Mutations in a nanobody against a Nocardioides DUF1801 domain-containing protein

The surface that the nanobody covered on this Nocardioides DUF1801 domain-containing protein comprised several strands, the loops around them, the N-terminus and part of the C-terminal helix. It mixed exposed aromatic and proline side chains with polar and charged ones. All structures were modeled, so every contact and binding effect described here is a prediction, not a measurement.

Target sequence: MARKFADVESYLASFPDDVRAVLEAVRRAVLRAVPDAEETIAYDMPTYRLDGTALVHFAGWTTFVSLYPMPVFEGALETELAAYRATRGTGRFPLDRPIPYDLIEQVVRAMAAARS

Starting nanobody: QVQLVESGGGLVQAGGSLRLSCAASGSTSNVLVTGWYRQAPGKERELVAAIFDDSLKYYADSVKGRFTISRDNAKNTVYLQMNSLKPEDTAVYYCNFEKYNPYSKDFRSRDYWGKGTPVTVSS

Structure prediction before any mutation:
Amino acid sequence: MARKFADVESYLASFPDDVRAVLEAVRRAVLRAVPDAEETIAYDMPTYRLDGTALVHFAGWTTFVSLYPMPVFEGALETELAAYRATRGTGRFPLDRPIPYDLIEQVVRAMAAARS
Amino acid sequence: QVQLVESGGGLVQAGGSLRLSCAASGSTSNVLVTGWYRQAPGKERELVAAIFDDSLKYYADSVKGRFTISRDNAKNTVYLQMNSLKPEDTAVYYCNFEKYNPYSKDFRSRDYWGKGTPVTVSS
């Protein structure tokens, strides 16, 4: 598969410094949740796989960072996620306000735990 | 279980247009991400365009401004409008779905690929 970015590092390098710093922090949050995931590129965006299947993608856009998929949860976690929910199971985190890195880590950790 | 059927390929002269369609069997499937890829003879398959959620679109630099991806959610069908075609666009075009049920407890995504539709652009 020919890809525009060879790896996540080259993907991150394609962004301006301020957006790149945000995306690097999102990357760290994902890896804290799933340190054993295979980090790769799919659809020209950072992709994390467990057991040979994709768990989550993230990407930088003009005004937000996307997290895909962001499933529906129950209880307090879903209450916090509701403000970030877009269509088709996508989360959008606006760049004009603080990115909730701990919330992102919680989502990814919950997704990974449900697979076991 | 899910099959993707591409259509709309064929032979066209440079400067012409084609519209590719990608329809899923089992129209109750939830399609989360769709990509159009192409593979020219002797080359690796490459991403051409993708559509995420209902509005986010990606285009490879080589096709930006000429190709448009769109989705008809009622028909569970994704289109690739290809305008101002060039001989270097000659390839087999494949659609790909990443399918995910946001209410599934296993949270797994699955990839599905079509068989491909050939496009030939002659001088």
């Amino acid at each position: 598969m020919a890809r525009k970015f060879a790896d996540v590092e080259s993907y991150l390098a394609s962004f301006p410094d301020d957006v790149r710093a945000v995306l690097e922090a999102v990357r760290r949050a994902v890896l804290r949740a799933v340190p054993d995931a295979e980090e790769t590129i799919a659809y020209d965006m950072p992709t994390y796989r467990l057991d040979g299947t994709a768990l989550v993608h993230f990407a930088g856009w003009t005004t937000f960072v996307s997290l895909y998929p962001m499933p529906v949860f129950e209880g307090a976690l879903e209450t916090e996620l509701a403000a970030y929910r877009a269509t088709r199971g996508t989360g959008r985190f606006p760049l004009d306000r603080p990115i909730p890195y701990d919330l992102i880590e919680q989502v990814v950790r919950a997704m990974a735990a449900a697979r076991s | 279980q899910v099959q993707l059927v591409e259509s709309g390929g064929g032979l066209v002269q440079a400067g012409g247009s084609l519209r590719l369609s990608c329809a899923a069997s089992g129209s109750t499937s939830n399609v989360l991400v769709t990509g159009w890829y192409r593979q020219a003879p002797g080359k690796e398959r490459e991403l051409v365009a993708a559509i995420f959620d209902d509005s986010l679109k990606y285009y490879a630099d080589s096709v930006k401004g000429r190709f448009t991806i769109s989705r008809d959610n009622a028909k569970n069908t994704v289109y690739l409008q290809m305008n101002s075609l060039k001989p270097e666009d000659t390839a087999v075009y494949y659609c790909n779905f990443e399918k995910y049920n946001p209410y599934s407890k296993d949270f797994r995504s699955r990839d599905y690929w079509g068989k491909g539709t050939p496009v030939t652009v002659s001088s």

Residues are numbered sequentially along each chain, not by an antibody scheme. All mutations were in the binder, and each mutant was made from, and compared with, the best design so far.

Mutant 1. Asp54Glu was examined first, and predicted binding worsened. In CDR2, the binder's Asp54 had hydrogen-bonded to target Thr87 and formed a salt bridge with target Arg88. Glutamate only grazed Thr87, and the salt bridge disappeared. The charge was unchanged, so the extra methylene probably put the carboxylate out of register with this loop. The starting design was retained.

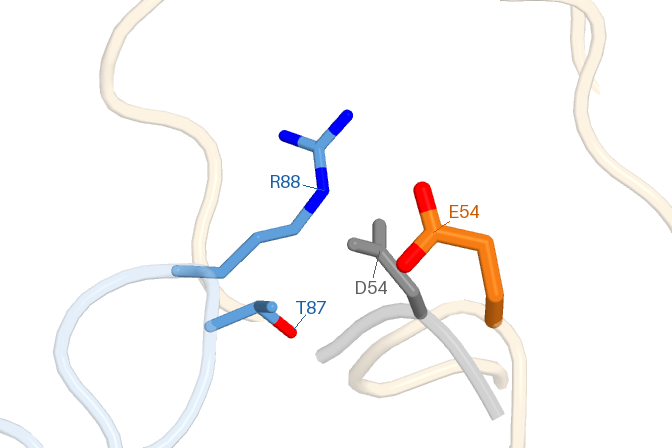
Asp54Glu beside target Thr87 and Arg88, with the old side chain in gray, the new one in orange and target residues in blue. These views use one predicted model apiece and draw its polar contacts as dashes; a bond that most other predictions lack is treated as absent in the text.

Mutant 2. For the binder in complex with the target, Leu32Tyr was predicted to enhance affinity. This CDR1 leucine had only brushed target Arg88, whereas tyrosine lay against target His57, Tyr68 and Pro69. A broad ring plausibly suited this cluster of cyclic side chains. CDR2 also changed partners, with the binder's Asp53 trading a salt bridge to target Arg92 for hydrogen bonds to target Thr87 and Thr90. This became the best design so far.

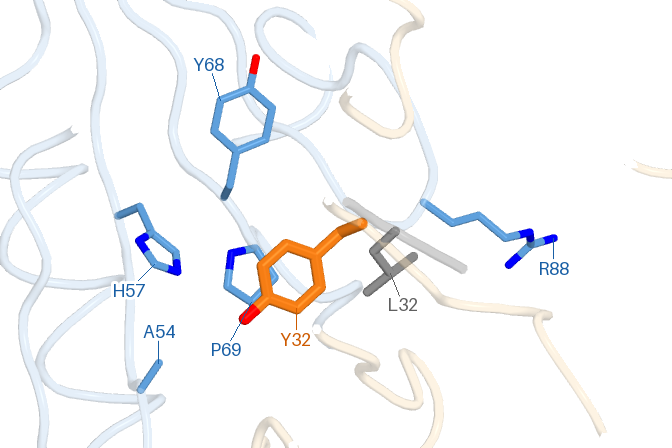
Leu32Tyr with target Ala54, His57, Tyr68, Pro69 and Arg88.

Mutant 3. In the case of Phe52Arg + Leu56Val + Phe107Tyr, predicted binding suffered severely. The complex could not be modeled reliably, leaving no new contacts to interpret. The original residues had all made nonpolar contacts with the target: Phe52 with Met45, Trp61 and Tyr68, Leu56 with Trp61 and Phe64, and Phe107 with Pro71, Phe73, Met111 and Ala114. A charge at position 52 may have been costly, but no mutation was isolated. All were discarded.

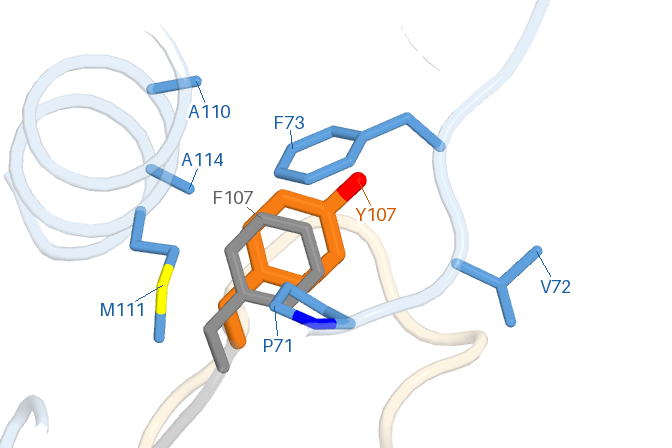
Phe107Tyr with target Pro71, Val72, Phe73, Ala110, Met111 and Ala114.

Mutant 4. Against the best design so far, Val33Trp + Phe52Val + Lys105Phe lost on predicted binding by a wide margin. Tryptophan still touched target Tyr43, but the binder's framework residues Tyr37 and Leu47 no longer did. Val52 kept target Trp61 and Tyr68 but fell short of Met45, while position 105 remained peripheral. Crowding around target Tyr43 and thinner coverage beside it may both have contributed. The set was dropped.

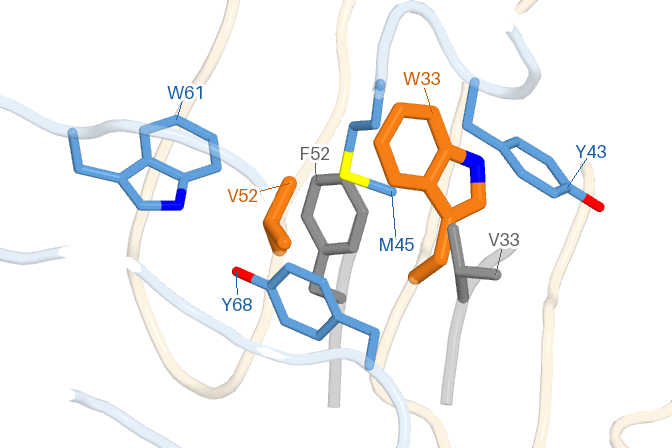
Phe52Val and Val33Trp with target Tyr43, Met45, Trp61 and Tyr68.

Mutant 5. With Tyr100Phe, the modeled association seemed to deteriorate. Either ring at this CDR3 position rested on target Pro69 and Pro71, and the binder's Glu98 even gained a hydrogen bond to target Tyr43. The contacts did not explain the cost of removing the hydroxyl. Tyrosine stayed.

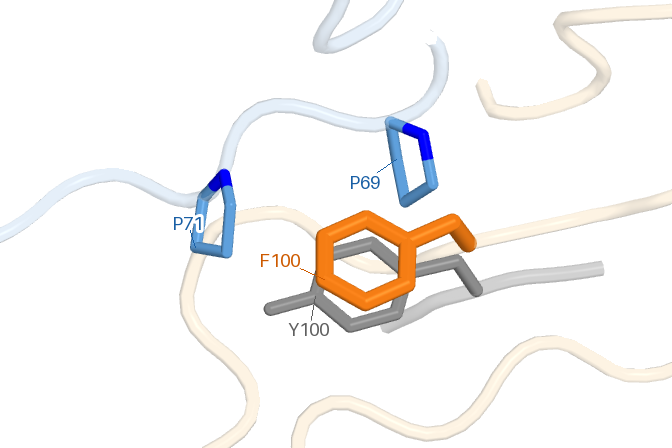
Tyr100Phe with target Pro69 and Pro71.

Mutant 6. Phe52Ile + Tyr58Ile + Arg108Lys was examined next, and predicted binding held. Ile52 preserved the contacts with target Met45, Trp61 and Tyr68. Ile58 gave up a hydrogen bond to target Asp44 but extended to Met45 and Trp61, and Lys108 largely withdrew from the similarly charged target Arg115. The binder's Asp54 lost a salt bridge to target Arg92. Gains and losses may have canceled, and the set was not adopted.

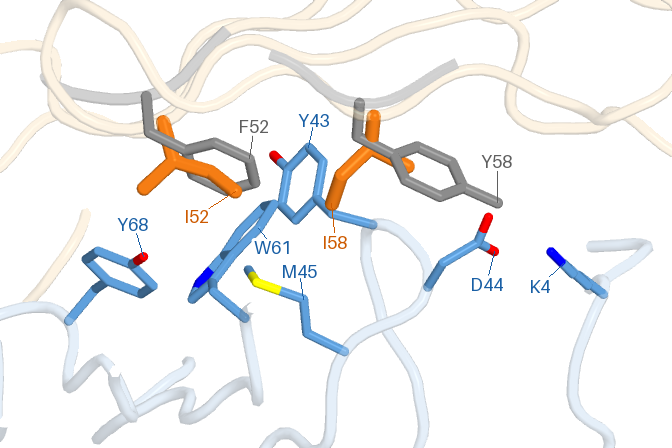
Phe52Ile and Tyr58Ile with target Lys4, Tyr43, Asp44, Met45, Trp61 and Tyr68.

Mutant 7. Asp53Ser was an affinity-reducing change in the modeled complex. Aspartate in CDR2 had hydrogen-bonded to both target Thr87 and Thr90, whereas serine reached only Thr90. The shorter side chain was probably unable to span this part of the loop. Aspartate was retained.

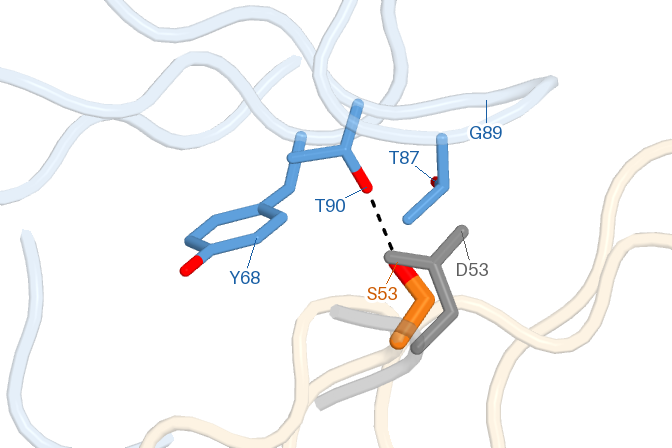
Asp53Ser with target Tyr68, Thr87, Gly89 and Thr90.

Mutant 8. As for Asp53Asn + Asn96Ile + Tyr100Leu, predicted binding suffered greatly. Asn53 kept the hydrogen bond to target Thr90 but not to Thr87. In CDR3, Ile96 replaced a hydrogen bond to target Tyr43 with nonpolar contact, and Leu100 still met target Pro69 and Pro71. Each mutation removed a charge or polar group, but their separate costs were unknown. None was carried forward.

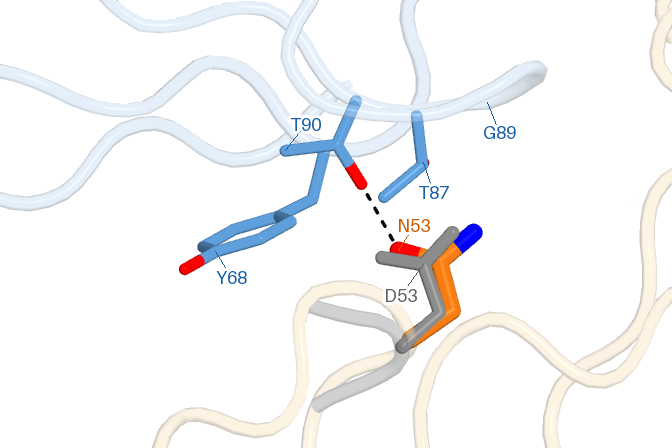
Asp53Asn with target Tyr68, Thr87, Gly89 and Thr90.

Mutant 9. Tyr58Phe + Phe97Gln + Phe107Val was predicted to bind less well than the best design so far. Phe58 remained against target Asp44 but had no hydroxyl to bond with it, and position 97 stayed marginal. Val107 only skimmed the C-terminal helix, where phenylalanine had covered target Met111 and Ala114 together with nearby Pro71 and Phe73. Uncovering that hydrophobic patch was a plausible cause, though not tested alone. The set was rejected.

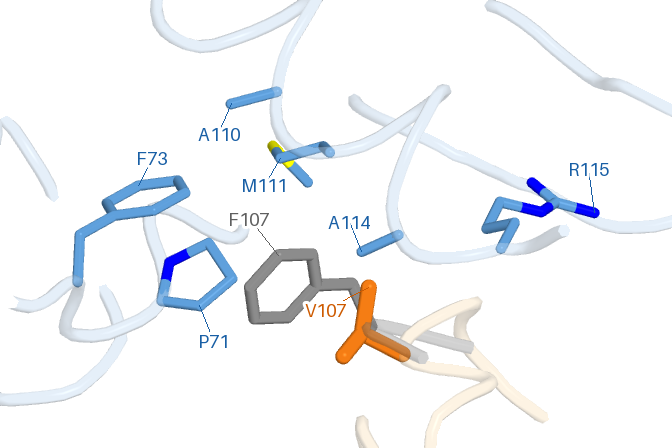
Phe107Val with target Pro71, Phe73, Ala110, Met111, Ala114 and Arg115.

Mutant 10. With Val33Ile + Tyr58Asn + Ser109Thr, the modeled association seemed to improve. Ile33 stayed against target Tyr43, which also gained contacts from the binder's Phe52 and Asn96. Asn58 exchanged the bond to target Asp44 for one to the Tyr43 backbone, and Thr109 in CDR3 hydrogen-bonded to the backbone of target Ala54, which serine had merely touched. Closer enclosure of Tyr43 and the backbone bonds may each have helped. All three mutations entered the best design so far.

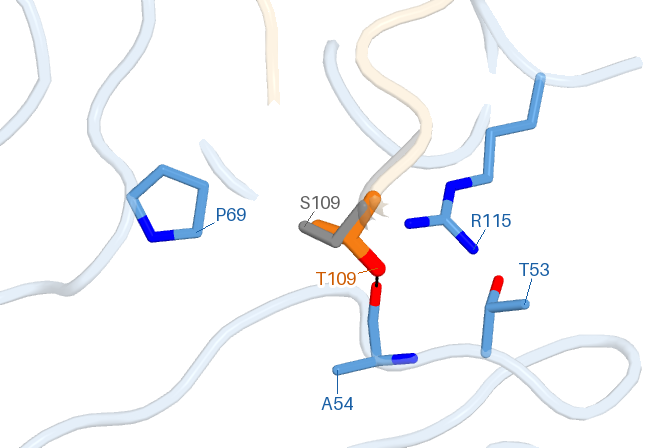
Ser109Thr with target Thr53, Ala54, Pro69 and Arg115.

Mutant 11. Leu56Ile was then considered, and predicted binding held. Both isomers at this CDR2 position contacted target Trp61 and Phe64, suggesting that the site was indifferent to this shift in branching. Leucine remained.

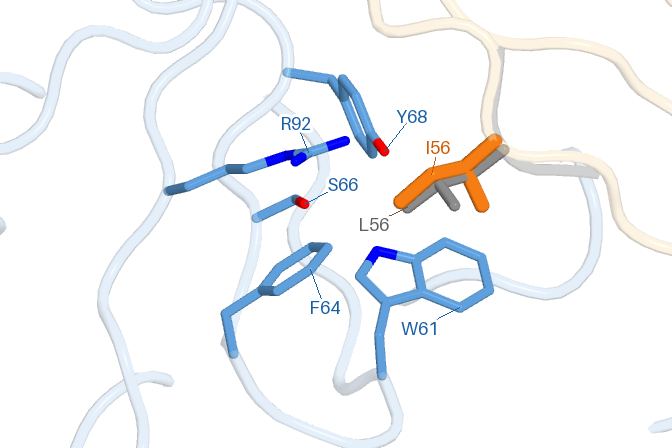
Leu56Ile with target Trp61, Phe64, Ser66, Tyr68 and Arg92.

Mutant 12. For the complex, Phe52Leu + Glu98Phe + Arg108Asp was predicted to be affinity-neutral. Leu52 kept target Met45, Trp61 and Tyr68 but lost Tyr43. Phe98 traded a hydrogen bond to target His57 for nonpolar contact with Tyr43, His57 and Pro69, while the binder's Tyr32 lost target Tyr68 and Pro69. Asp108 removed the like-charge pairing with target Arg115 but found no stable partner. Contacts appeared to be redistributed without net benefit, and the set was not kept.

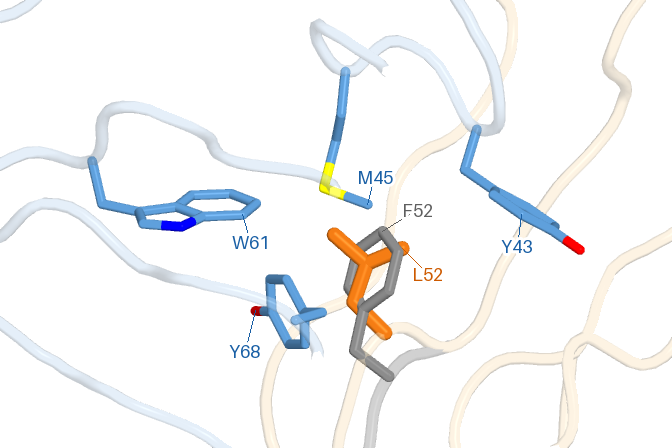
Phe52Leu with target Tyr43, Met45, Trp61 and Tyr68.

Mutant 13. In the case of Ile33Trp + Asp53Asn + Thr109Met, predicted binding suffered heavily. Trp33 touched target Tyr43 and Met45, but the binder's Leu47 and Phe52 lost Tyr43. Asn53 bonded to target Thr87 but not Thr90. Met109 spread across target Ala54, Leu55, His57, Tyr68 and Pro69 while forfeiting the backbone hydrogen bond. As in mutant 4, added bulk may have displaced neighboring contacts, although no single cause could be assigned. The set was discarded.

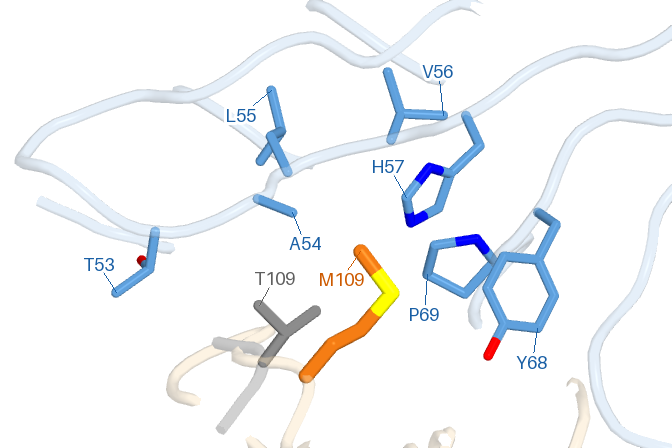
Thr109Met with target Thr53, Ala54, Leu55, Val56, His57, Tyr68 and Pro69.

Mutant 14. Against the best design so far, Gly35Gln lost on predicted binding. Glycine at the end of CDR1 had scarcely met target Tyr43. Glutamine contacted it directly, but the binder's Tyr37 and Asn96 both lost hold of it, the latter giving up a hydrogen bond. The side chain probably intruded on space that the target's ring needed. Glycine stayed.

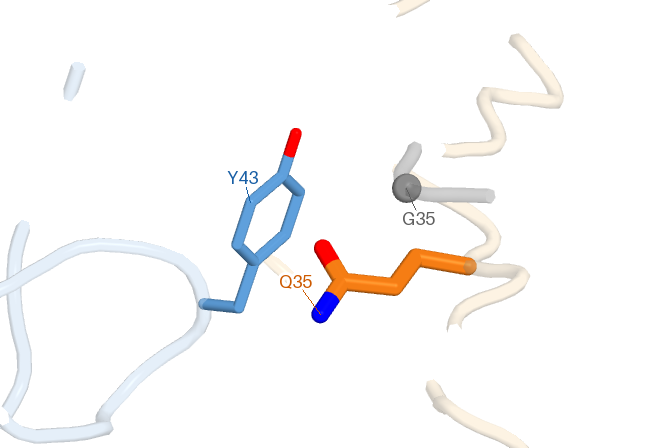
Gly35Gln with target Tyr43.

Mutant 15. With Gly35Met, the modeled association seemed to deteriorate. Methionine also touched target Tyr43, this time at the expense of contacts from the binder's Tyr37, Leu47 and Phe52. Since a polar and a nonpolar side chain of similar length both fared poorly, size was the likelier problem. Glycine was again retained.

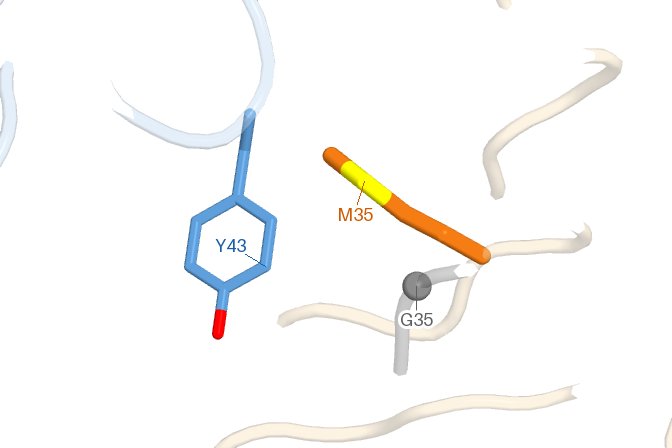
Gly35Met with target Tyr43.

Mutant 16. Asp53Gln was examined next, and predicted binding held. Glutamine kept the hydrogen bond to target Thr87 and replaced the one to Thr90 with a bond to the Gly89 backbone. A negative charge therefore seemed dispensable if the side chain could still bridge the loop, as serine had not. The mutation was not adopted.

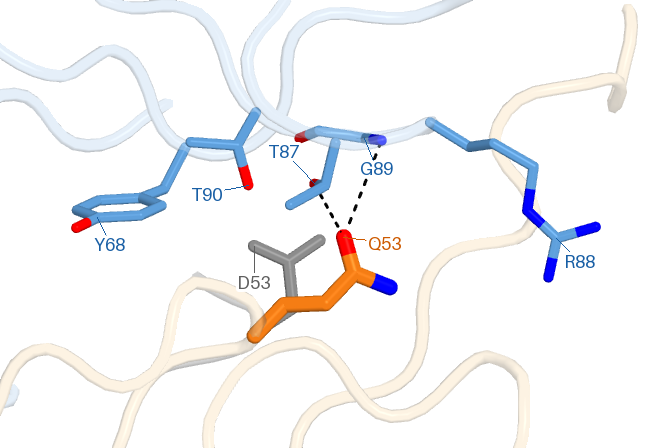
Asp53Gln with target Tyr68, Thr87, Arg88, Gly89 and Thr90.

Mutant 17. Tyr103Ser was an affinity-neutral change in the modeled complex. The CDR3 tyrosine had leaned on target Val72 and Arg88, whereas serine made no persistent contact. Those interactions apparently contributed little. Tyrosine was left in place.

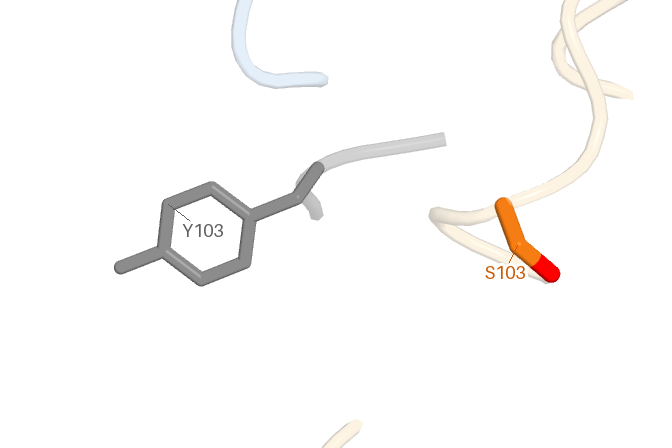
Tyr103Ser, with the old binder laid onto the new pose and no target residue close enough to be drawn.

Mutant 18. As for Leu56Ser, predicted binding improved. Serine gave up target Phe64, stayed against Trp61 and hydrogen-bonded to Arg92. Nearby, the binder's Asp54 gained a backbone hydrogen bond with target Arg92, and its Asp53 came against target Gly89. A small hydroxyl side chain probably accommodated the arginine better than leucine or isoleucine did. The mutation was carried forward.

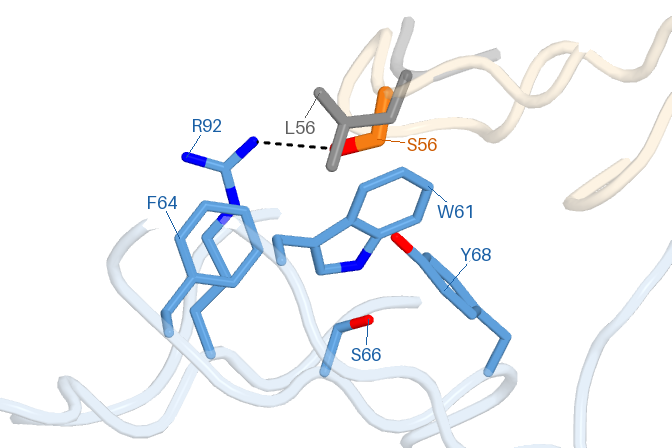
Leu56Ser with target Trp61, Phe64, Ser66, Tyr68 and Arg92.

The best design overall carried Leu32Tyr + Val33Ile + Leu56Ser + Tyr58Asn + Ser109Thr. It was predicted to bind far better than the starting nanobody, and its interface was modeled with confidence.

Final nanobody: QVQLVESGGGLVQAGGSLRLSCAASGSTSNVYITGWYRQAPGKERELVAAIFDDSSKNYADSVKGRFTISRDNAKNTVYLQMNSLKPEDTAVYYCNFEKYNPYSKDFRTRDYWGKGTPVTVSS

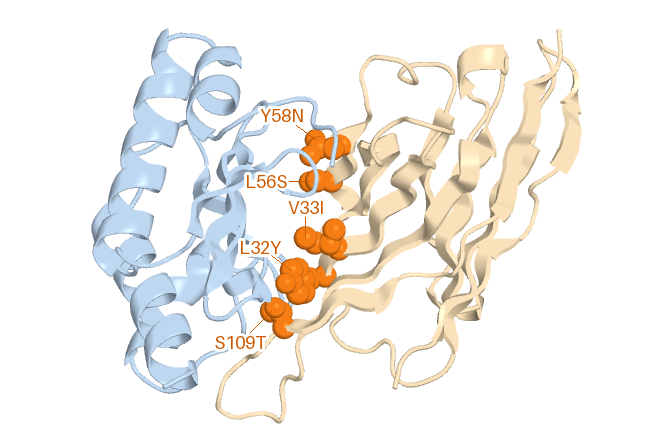
The final complex, with the target in pale blue, the binder in pale orange and side chains that differ from the start as orange spheres.

The predictions favored a binder that enclosed target Tyr43 without crowding it. In the final design, the binder's Ile33, Tyr37, Leu47, Ala50 and Phe52 surrounded that residue, Asn96 and Asn58 hydrogen-bonded to it, and Gly35 left it room. Larger nonpolar side chains suited the neighboring surfaces: the binder's Tyr32 against target Tyr68 and Pro69, Phe52 against target Met45 and Trp61, and Phe107 against target Pro71 and Ala114. Isoleucine or leucine at position 52 was tolerated in combination with other mutations. Tyrosine was preferred to phenylalanine at position 100, where it lay on target Pro69 and Pro71 and, in the final model, bonded to the Arg88 backbone.

Around target Thr87, Thr90 and Arg92, the predictions favored polar side chains of suitable length: aspartate or glutamine at binder position 53, aspartate at 54 and serine at 56. The binder's Thr109 added a bond to the target backbone at Ala54, and framework residues Tyr37, Glu44, Arg45 and Asp61 held the target's N-terminus, though these framework positions were never varied.

The changes to avoid, by these predictions, were long side chains at binder position 35, serine at 53 and glutamate at 54. Tryptophan at 33, arginine or valine at 52, asparagine at 53 and valine at 107 were also suspect, but appeared only alongside other mutations.